# Fitting a nanobody to a Rhodoferax receiver domain

An isoleucine flanked in sequence by two acidic residues sits on a helix of the target, a response regulator receiver domain-containing protein from Rhodoferax. A binder approaching this helix meets both hydrophobic surface and negative charge.

Target sequence: MKANSFKSDLIDILVVDDVPDAAESLAMLLEIDGYSVRMAFSAQDALDAIETSTPLCVLLDIAMPGMDGLDLARHLRAKFGDDVILVAVTGSSTLDPRVNAAFALVDHHFVKPVLASDIQKLFPPQRT

Starting nanobody: QVQLVESGGGLVQAGGSLRLSCAASGSTFSNLAMGWYRQAPGKERELVAAINPSGGITYYADSVKGRFTISRDNAKNTVYLQMNSLKPEDTAVYYCAAFDRSTRLHYWGQGTQVTVSS

A model of the two together, with the target as the first chain:
């Protein structure tokens, strides 16, 4: 049966990026493909969102000012271990020291732009 | 519950233009992120274009950049896909999709056929 609607609660994703338009762009792409997405524009906003409800996956921009993205990744690993999938998103090459530091902390890394197909590879099919 | 109805598909010669419309009903249109997917026979569905609720942010697949334009008219509860310089590889069923940020529900329409002849 082809439905005009379906519930989007299988995959809850938090997008963290201090540039609101960047967060909105990634959120829009994921939402259109059926993911449930929240946005946070700082490390503190992300921590507040996670205390409200723990997402399955956090996509975070390591290049946020003041190492906020890398600090957030360290905090999440310390608090949640492997219970939250951490994905680093960067616009830069492997020569960025922050990208190298993130490899020890995150489960996956993507160079922008991130497509919904990239994220779909990380999860089991939403419906079987 | 949001319902999406596509229109504007059809047969067109290569180099021609079509404008697809997707009328949304049953919810507050200004909460909807909207987009267009297409699926050709034997191929996976691909996202062609998307537009956020305010209309200030858009996305286009590389294969359509510069040829297709997504827009929305919140007064008419409608999203459009203007397709110019059409190529035979644009032949597909085009589906409208929407995500309602207030209810967190995803919707998509039944599709409209676009056929581009050489």
């Amino acid at each position: 049966m082809k439905a005009n609607s379906f519930k989007s609660d299988l995959i809850d994703i938090l997008v963290v990026d201090d540039v609101p338009d960047a967060a909105e762009s990634l959120a829009m792409l994921l939402e259109i493909d059926g993911y449930s997405v929240r946005m946070a524009f700082s490390a503190q906003d992300a921590l507040d969102a996670i205390e409200t409800s723990t997402p399955l996956c956090v996509l975070l921009d390591i290049a946020m000012p003041g190492m906020d993205g890398l600090d957030l990744a360290r905090h999440l690993r310390a608090k949640f271990g492997d219970d939250v999938i951490l994905v680093a998103v960067t616009g830069s090459s492997t020569l960025d020291p922050r990208v190298n530091a993130a490899f020890a902390l995150v489960d996956h890394h993507f160079v922008k732009p991130v497509l919904a197909s990239d994220i779909q590879k990380l999860f089991p099919p939403q419906r079987t | 519950q949001v319902q999406l109805v596509e229109s504007g598909g059809g047969l067109v010669q290569a180099g021609g233009s079509l404008r697809l419309s997707c009328a949304a009903s049953g919810s507050t249109f200004s909460n909807l992120a909207m987009g267009w997917y297409r699926q050709a026979p034997g191929k996976e569905r691909e996202l062609v274009a998307a537009i956020n609720p305010s209309g200030g942010i858009t996305y286009y697949a590389d294969s359509v950049k510069g040829r297709f334009t997504i827009s929305r008219d919140n007064a008419k509860n409608t999203v459009y896909l203007q397709m110019n310089s059409l190529k035979p590889e644009d032949t597909a069923v085009y589906y409208c999709a929407a995500f309602d940020r207030s209810t967190r529900l995803h919707y998509w329409g039944q599709g409209t056929q676009v056929t581009v002849s050489s």

All structures here are computed rather than measured, so every effect on binding is a prediction. Numbering runs sequentially along each chain, without an antibody numbering scheme.

The isoleucine is target I32. The starting nanobody meets it with framework Y37 and CDR3 H106, while CDR2 lies along the same helix. Each candidate makes substitutions in the working design, the best nanobody so far, and is compared with it.

## A98→F and L105→F

In CDR3, A98 grazes target I32 and L105 rests against target K7. What happens when both become phenylalanine?

The candidate is predicted to bind far worse, with no reliable pose, and is dropped. A ring at position 98 may crowd the interface, but the two effects cannot be separated.

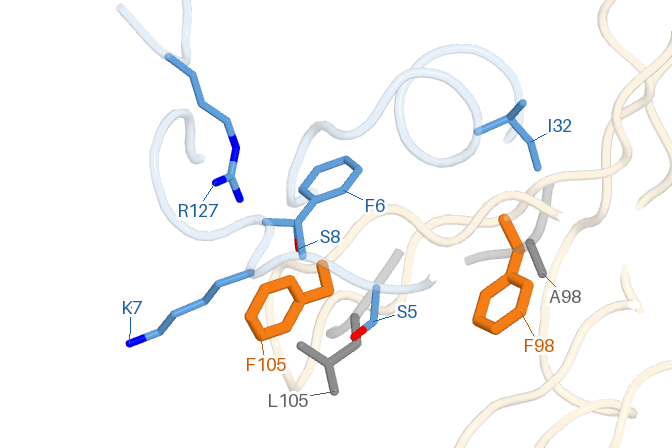
A98→F and L105→F are overlaid on the earlier pose near target K7 and I32, with old side chains gray, new ones orange and target residues blue. Only one of the repeated predictions is pictured each time, with dashes for its possible hydrogen bonds; some don't hold up in repeat predictions, and the text doesn't count them.

## F99→R and H106→N

CDR3 F99 lies against target E31, while H106 touches target F6, I32 and G34 and hydrogen-bonds to the backbones of F6 and I32. How do arginine and asparagine fare in their places?

Predicted binding is greatly reduced, and neither is kept. The model finds no dependable arrangement, possibly because the lost rings supply needed packing.

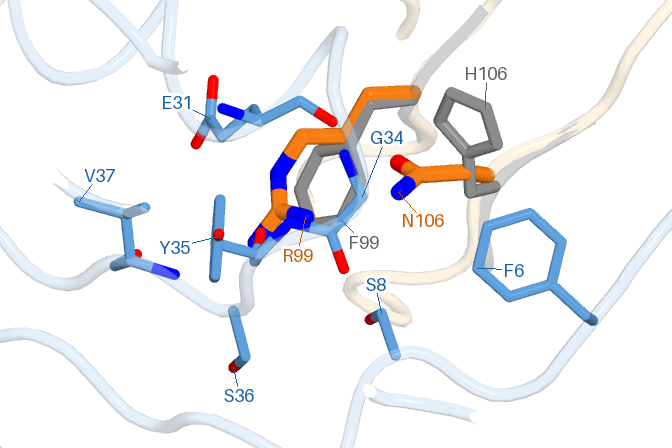
F99→R and H106→N are overlaid on the earlier pose beside target F6, E31 and G34.

## Y59→F and A97→V

Y59 in CDR2 contacts target L29, and A97 in CDR3 just reaches target I32. What follows from removing the tyrosine's hydroxyl and enlarging the alanine to valine?

Predicted binding is essentially unchanged, so the working design stays. F59 still contacts target L29 and V97 packs against I32. Binder H106 gains a hydrogen bond to the target E31 backbone but loses its hold on I32, and binder Y37 loses its bond to the target D33 backbone. Gains and losses may cancel.

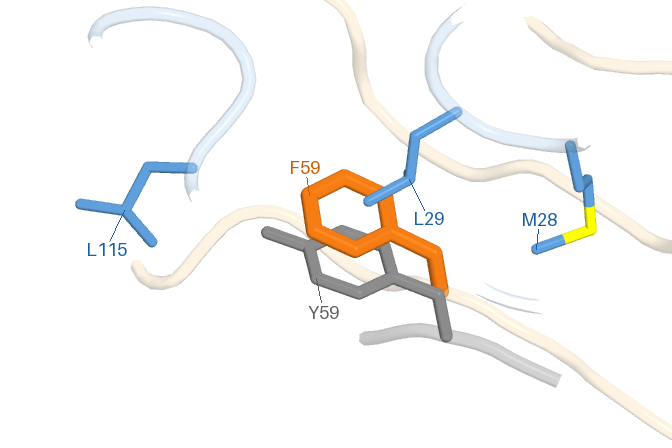
Y59→F is shown with target M28, L29 and L115.

## Y59→D and R104→Y

Binder Y59 leans on target L29. CDR3 R104 forms a salt bridge with target D12 and hydrogen bonds with S8 and S36, but sits near the like-charged target R38. What do aspartate at 59 and tyrosine at 104 do?

The pair ranks far worse, yields no trustworthy pose and is discarded. Aspartate plausibly suits neither a leucine neighbour nor an acidic helix, although the arginine's loss may also contribute.

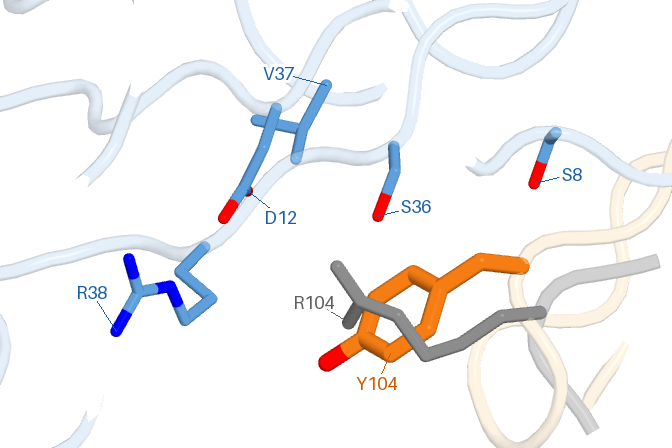
R104→Y is overlaid on the earlier pose near target D12, S36 and R38.

## R101→W and R104→Q

CDR3 R101 forms salt bridges with target E24 and E31, and R104 pairs with target D12. How does the nanobody respond to tryptophan and glutamine here?

It underperforms badly in silico, so both arginines stay. No convincing complex emerges. Removing positive charges that face acidic residues is a likely cause, with each one's share unknown.

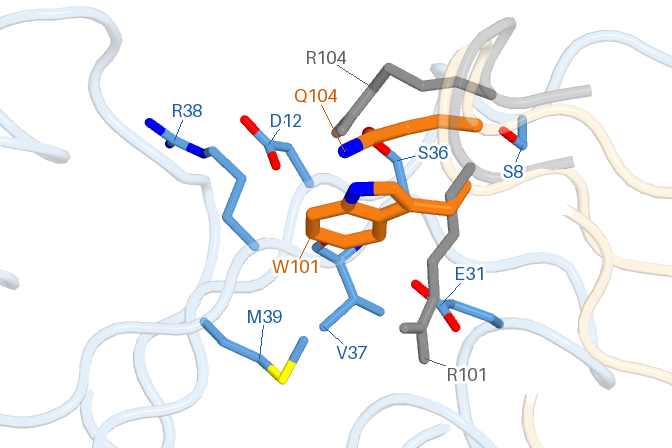
R101→W and R104→Q are overlaid on the earlier pose with target D12, E31 and S36.

## A33→V and H106→K

CDR1 A33 only brushes target M28, E31 and I32, while binder H106 contacts target F6, I32 and G34. What comes of valine at 33 with lysine at 106?

This candidate is predicted to bind better and becomes the working design. V33 packs against target M28, E31 and I32, and framework L47 now meets I32 too. K106 gives up target F6 but keeps the packing on I32 and G34 and the hydrogen bond to the I32 backbone. Binder R104 loses both its salt bridge to target D12 and its closeness to R38, and binder Y37 loses its bond to the target D33 backbone.

Valine probably fills spare room over the helix, and lysine may suit the acidic surroundings, but neither can take the credit alone.

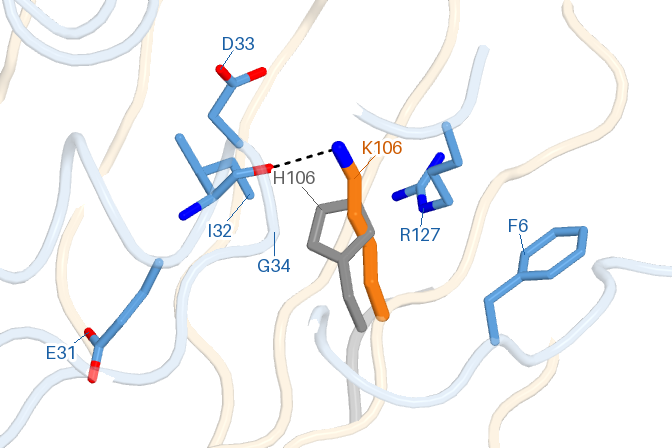
H106→K is shown with target F6, I32, D33 and G34.

## G35→F

CDR1 G35 has only a glancing contact with target I32. What does a phenylalanine do here?

Predicted affinity is much lower, and glycine stays. The ring meets target E31 and I32, and other contacts rearrange: binder V33 leaves target I32, binder A50 shifts from target M28 to I32, and binder Y37 loses its hydrogen bond to target D33. The bulk appears to displace the helix from its seat.

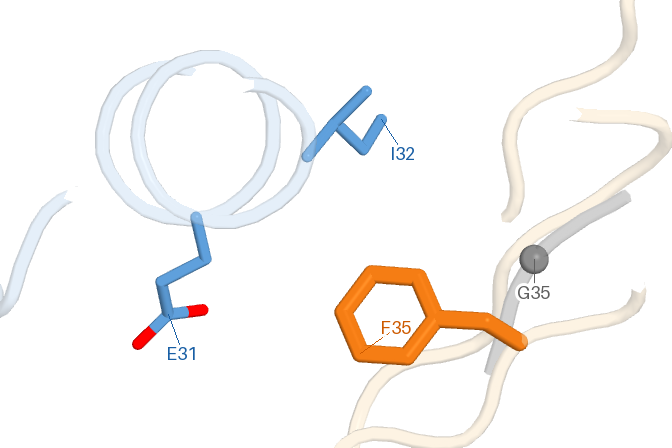
G35→F is shown with target E31 and I32.

## R101→Y

Binder R101 bridges target E24 and E31 and also packs against E31. How does tyrosine compare, with nothing else altered?

It ranks far worse and is set aside, with no reliable pose to inspect. Tyrosine can hydrogen-bond but cannot form those salt bridges, which suggests that the positive charge matters.

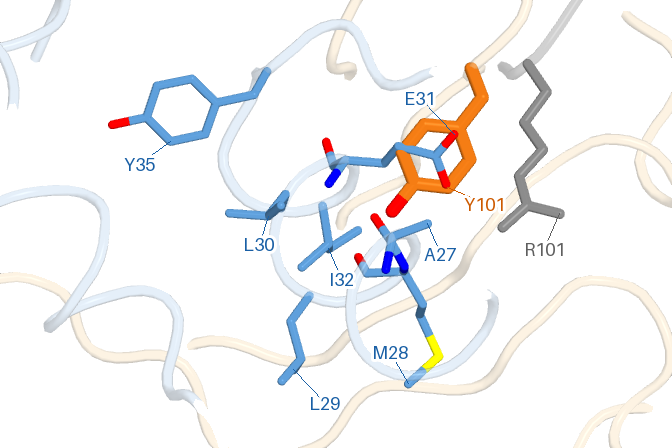
R101→Y is overlaid on the earlier pose near target M28, E31 and I32.

## A50→Y and F99→H

CDR2 A50 sits against target M28, and binder F99 against target E31. What is the effect of tyrosine at 50 and histidine at 99?

The candidate is predicted to bind much worse and is not kept. Its placement is uncertain. Tyrosine may be too large for the space beside target M28, or histidine may pack less well than phenylalanine.

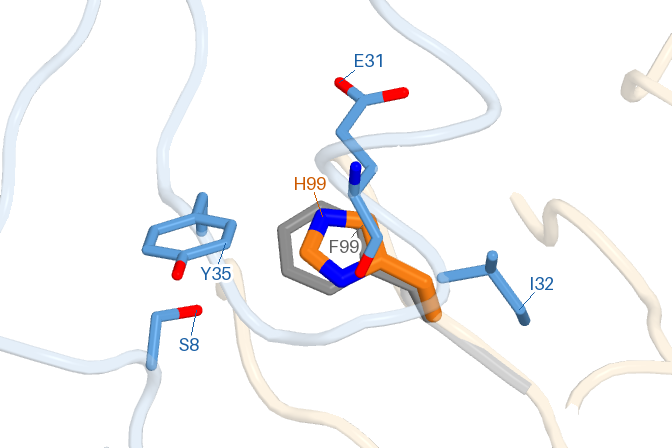
F99→H is overlaid on the earlier pose beside target E31, I32 and Y35.

## R101→N and R104→M

In the working design, R101 pairs with target E24 and E31, whereas R104 merely skims target S36. Where do asparagine and methionine leave the nanobody?

Predicted binding is sharply reduced, with no dependable pose, and both are dropped. Given the result for R101→Y alone, the lost glutamate pairing is the likelier cause, though methionine may contribute.

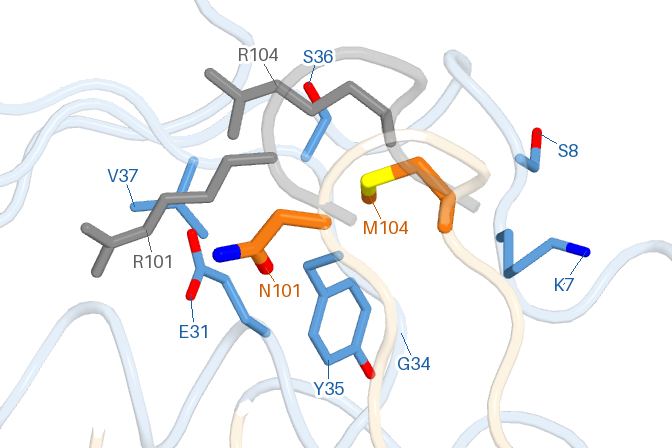
R101→N and R104→M are shown with target E31, Y35 and S36.

## Y107→F

CDR3 Y107 has no lasting contact with the target in the working design. Does removing its hydroxyl matter?

The candidate ranks about the same, and tyrosine is retained. F107 makes no steady contact either, so the hydroxyl probably contributes little to the interface.

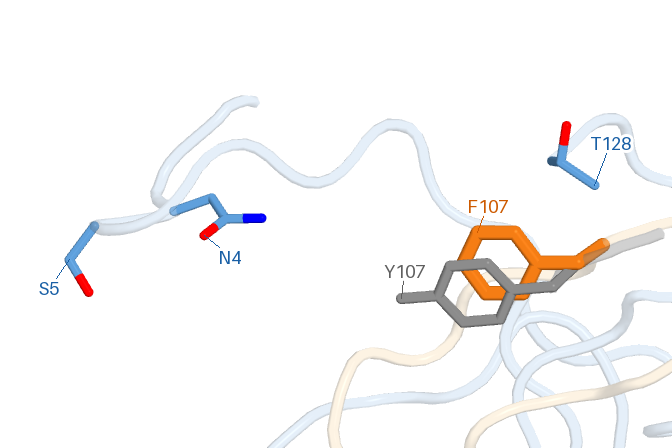
Y107→F is shown with target N4, S5 and T128.

## T58→F

CDR2 T58 lies at the edge of contact with target M28. How does the larger phenylalanine perform?

It underperforms by a wide margin in silico and is discarded. F58 packs against target M28 and L29, so the contacts do not explain the result.

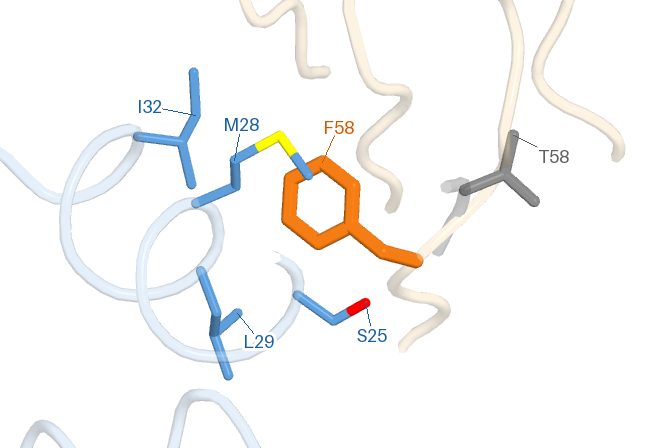
T58→F is shown with target S25, M28 and L29.

## A97→G

In the working design, A97 rests on target I32. What happens without its methyl group?

Predicted affinity is lower, so alanine stays. G97 makes no steady contact and binder Y37 loses its hydrogen bond to target D33, although binder W108 gains a backbone bond to target N4. Since valine is tolerated here in an earlier paired substitution, the position seems to need at least a small hydrophobic side chain.

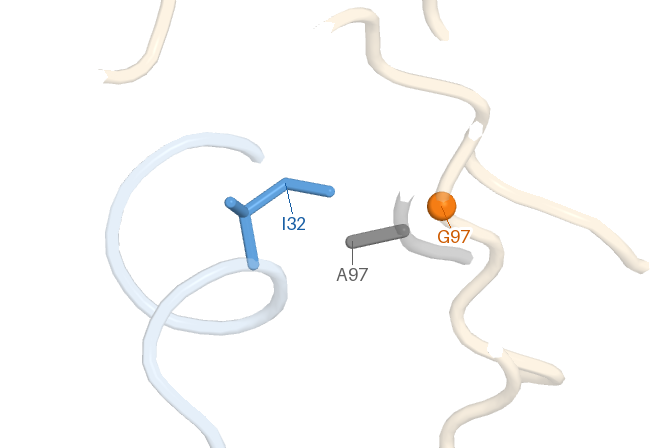
A97→G is shown with target I32.

## V33→K

Binder V33 touches target M28, E31 and I32, a mix of nonpolar and acidic partners. How does lysine fare among them?

It ranks far worse, without a credible pose, and valine remains. Burying a long, charged side chain against methionine and isoleucine probably costs more than any attraction to the glutamate repays.

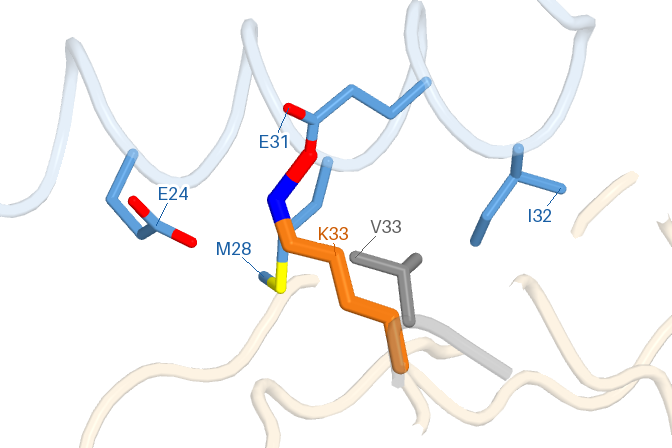
V33→K is shown with target E24, M28, E31 and I32.

## I57→L and F99→L

CDR2 I57 lies across target D21, E24, S25 and M28, and binder F99 contacts target E31. What if both become leucine?

Predicted binding is greatly reduced, and the working design stands. The model cannot place this candidate reliably. Both positions remain hydrophobic, so shape probably matters at one or both.

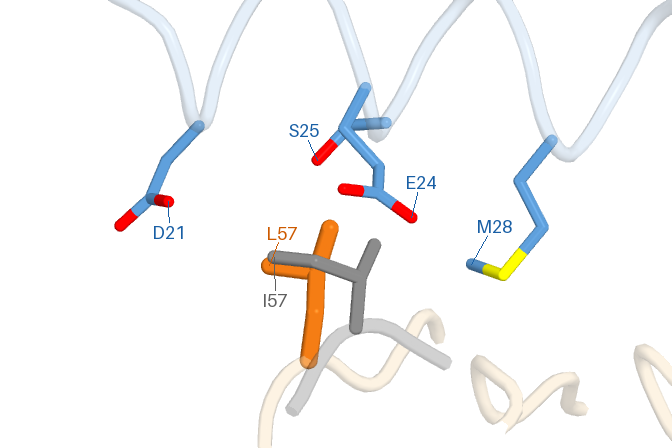
I57→L is shown with target D21, E24, S25 and M28.

## F99→R

Binder F99 presses against the negatively charged target E31. What does arginine do as the only substitution?

The candidate is predicted to bind far worse and is dropped. R99 touches target E31 and G34 and hydrogen-bonds to the backbones of target E31, G34 and Y35, but forms no salt bridge. Those bonds may not repay the cost of stripping water from the charge. A preference for the phenyl ring would also fit every paired substitution involving this position.

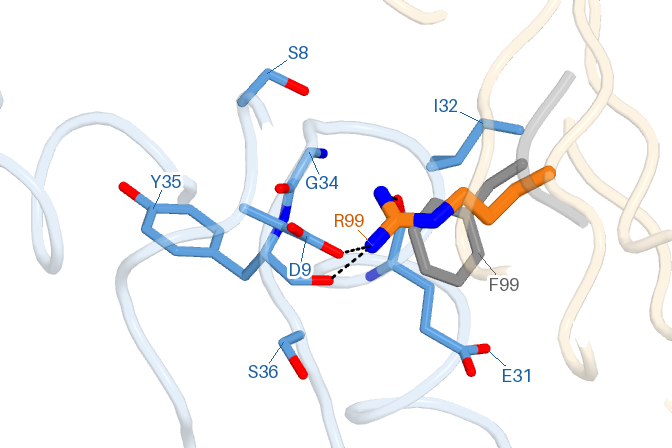
F99→R is shown with target E31, G34 and Y35.

## L105→Q

CDR3 L105 holds no steady target contact in the working design. What does the polar glutamine change?

This candidate outperforms the working design in silico and replaces it. Q105 only grazes target D9, but binder Y37 gains packing with target P125, and binder Y59 packs against target A116 and hydrogen-bonds to its backbone. The benefit seems indirect: a polar residue may suit this loop position and let the nanobody settle differently.

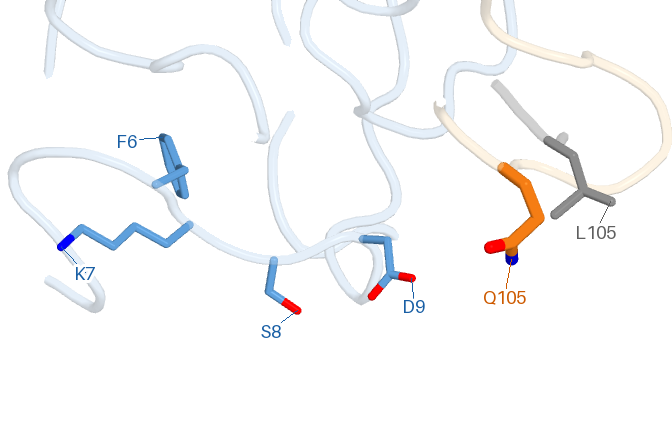
L105→Q is shown with target F6, K7, S8 and D9.

## The design with A33→V, L105→Q and H106→K

The best design overall carries these three substitutions. It ranks far better than the starting nanobody, and its interface is modelled with confidence.

Final sequence: QVQLVESGGGLVQAGGSLRLSCAASGSTFSNLVMGWYRQAPGKERELVAAINPSGGITYYADSVKGRFTISRDNAKNTVYLQMNSLKPEDTAVYYCAAFDRSTRQKYWGQGTQVTVSS

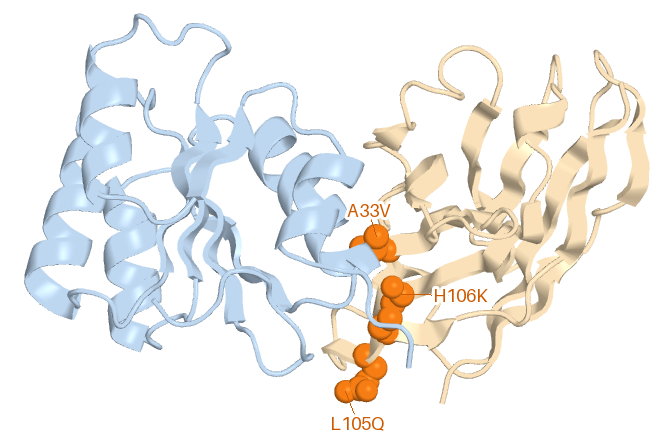
The whole complex shows the target in pale blue and the nanobody in pale orange, with binder V33, Q105 and K106 as orange spheres.

## What this target wants from a binder

The predictions favor a close hydrophobic fit around target M28 and I32. Binder V33, L47, A50 and A97 supply it, with glycine at 35 leaving room. Binder Y37 and K106 add packing and hydrogen bonds to the target I32 backbone, and Y37 also bonds to target D33.

At target E24 and E31, they favor arginine at binder position 101 for salt bridges and phenylalanine at 99 for packing against E31. Binder I57 extends the contact along the helix, Y59 spans target L29 and A116, and framework W108 lies against the target's tail from P125 to R127. At the margin, glutamine is preferred to leucine at binder position 105, while 107 accepts tyrosine or phenylalanine.

The predictions disfavor a bulky ring at binder position 35 or 58, lysine at 33, glycine at 97, and the loss of F99 or the charge of R101. Added contacts alone do not improve predicted binding, and a substitution seems to fare best when it preserves the fit around the target's helix.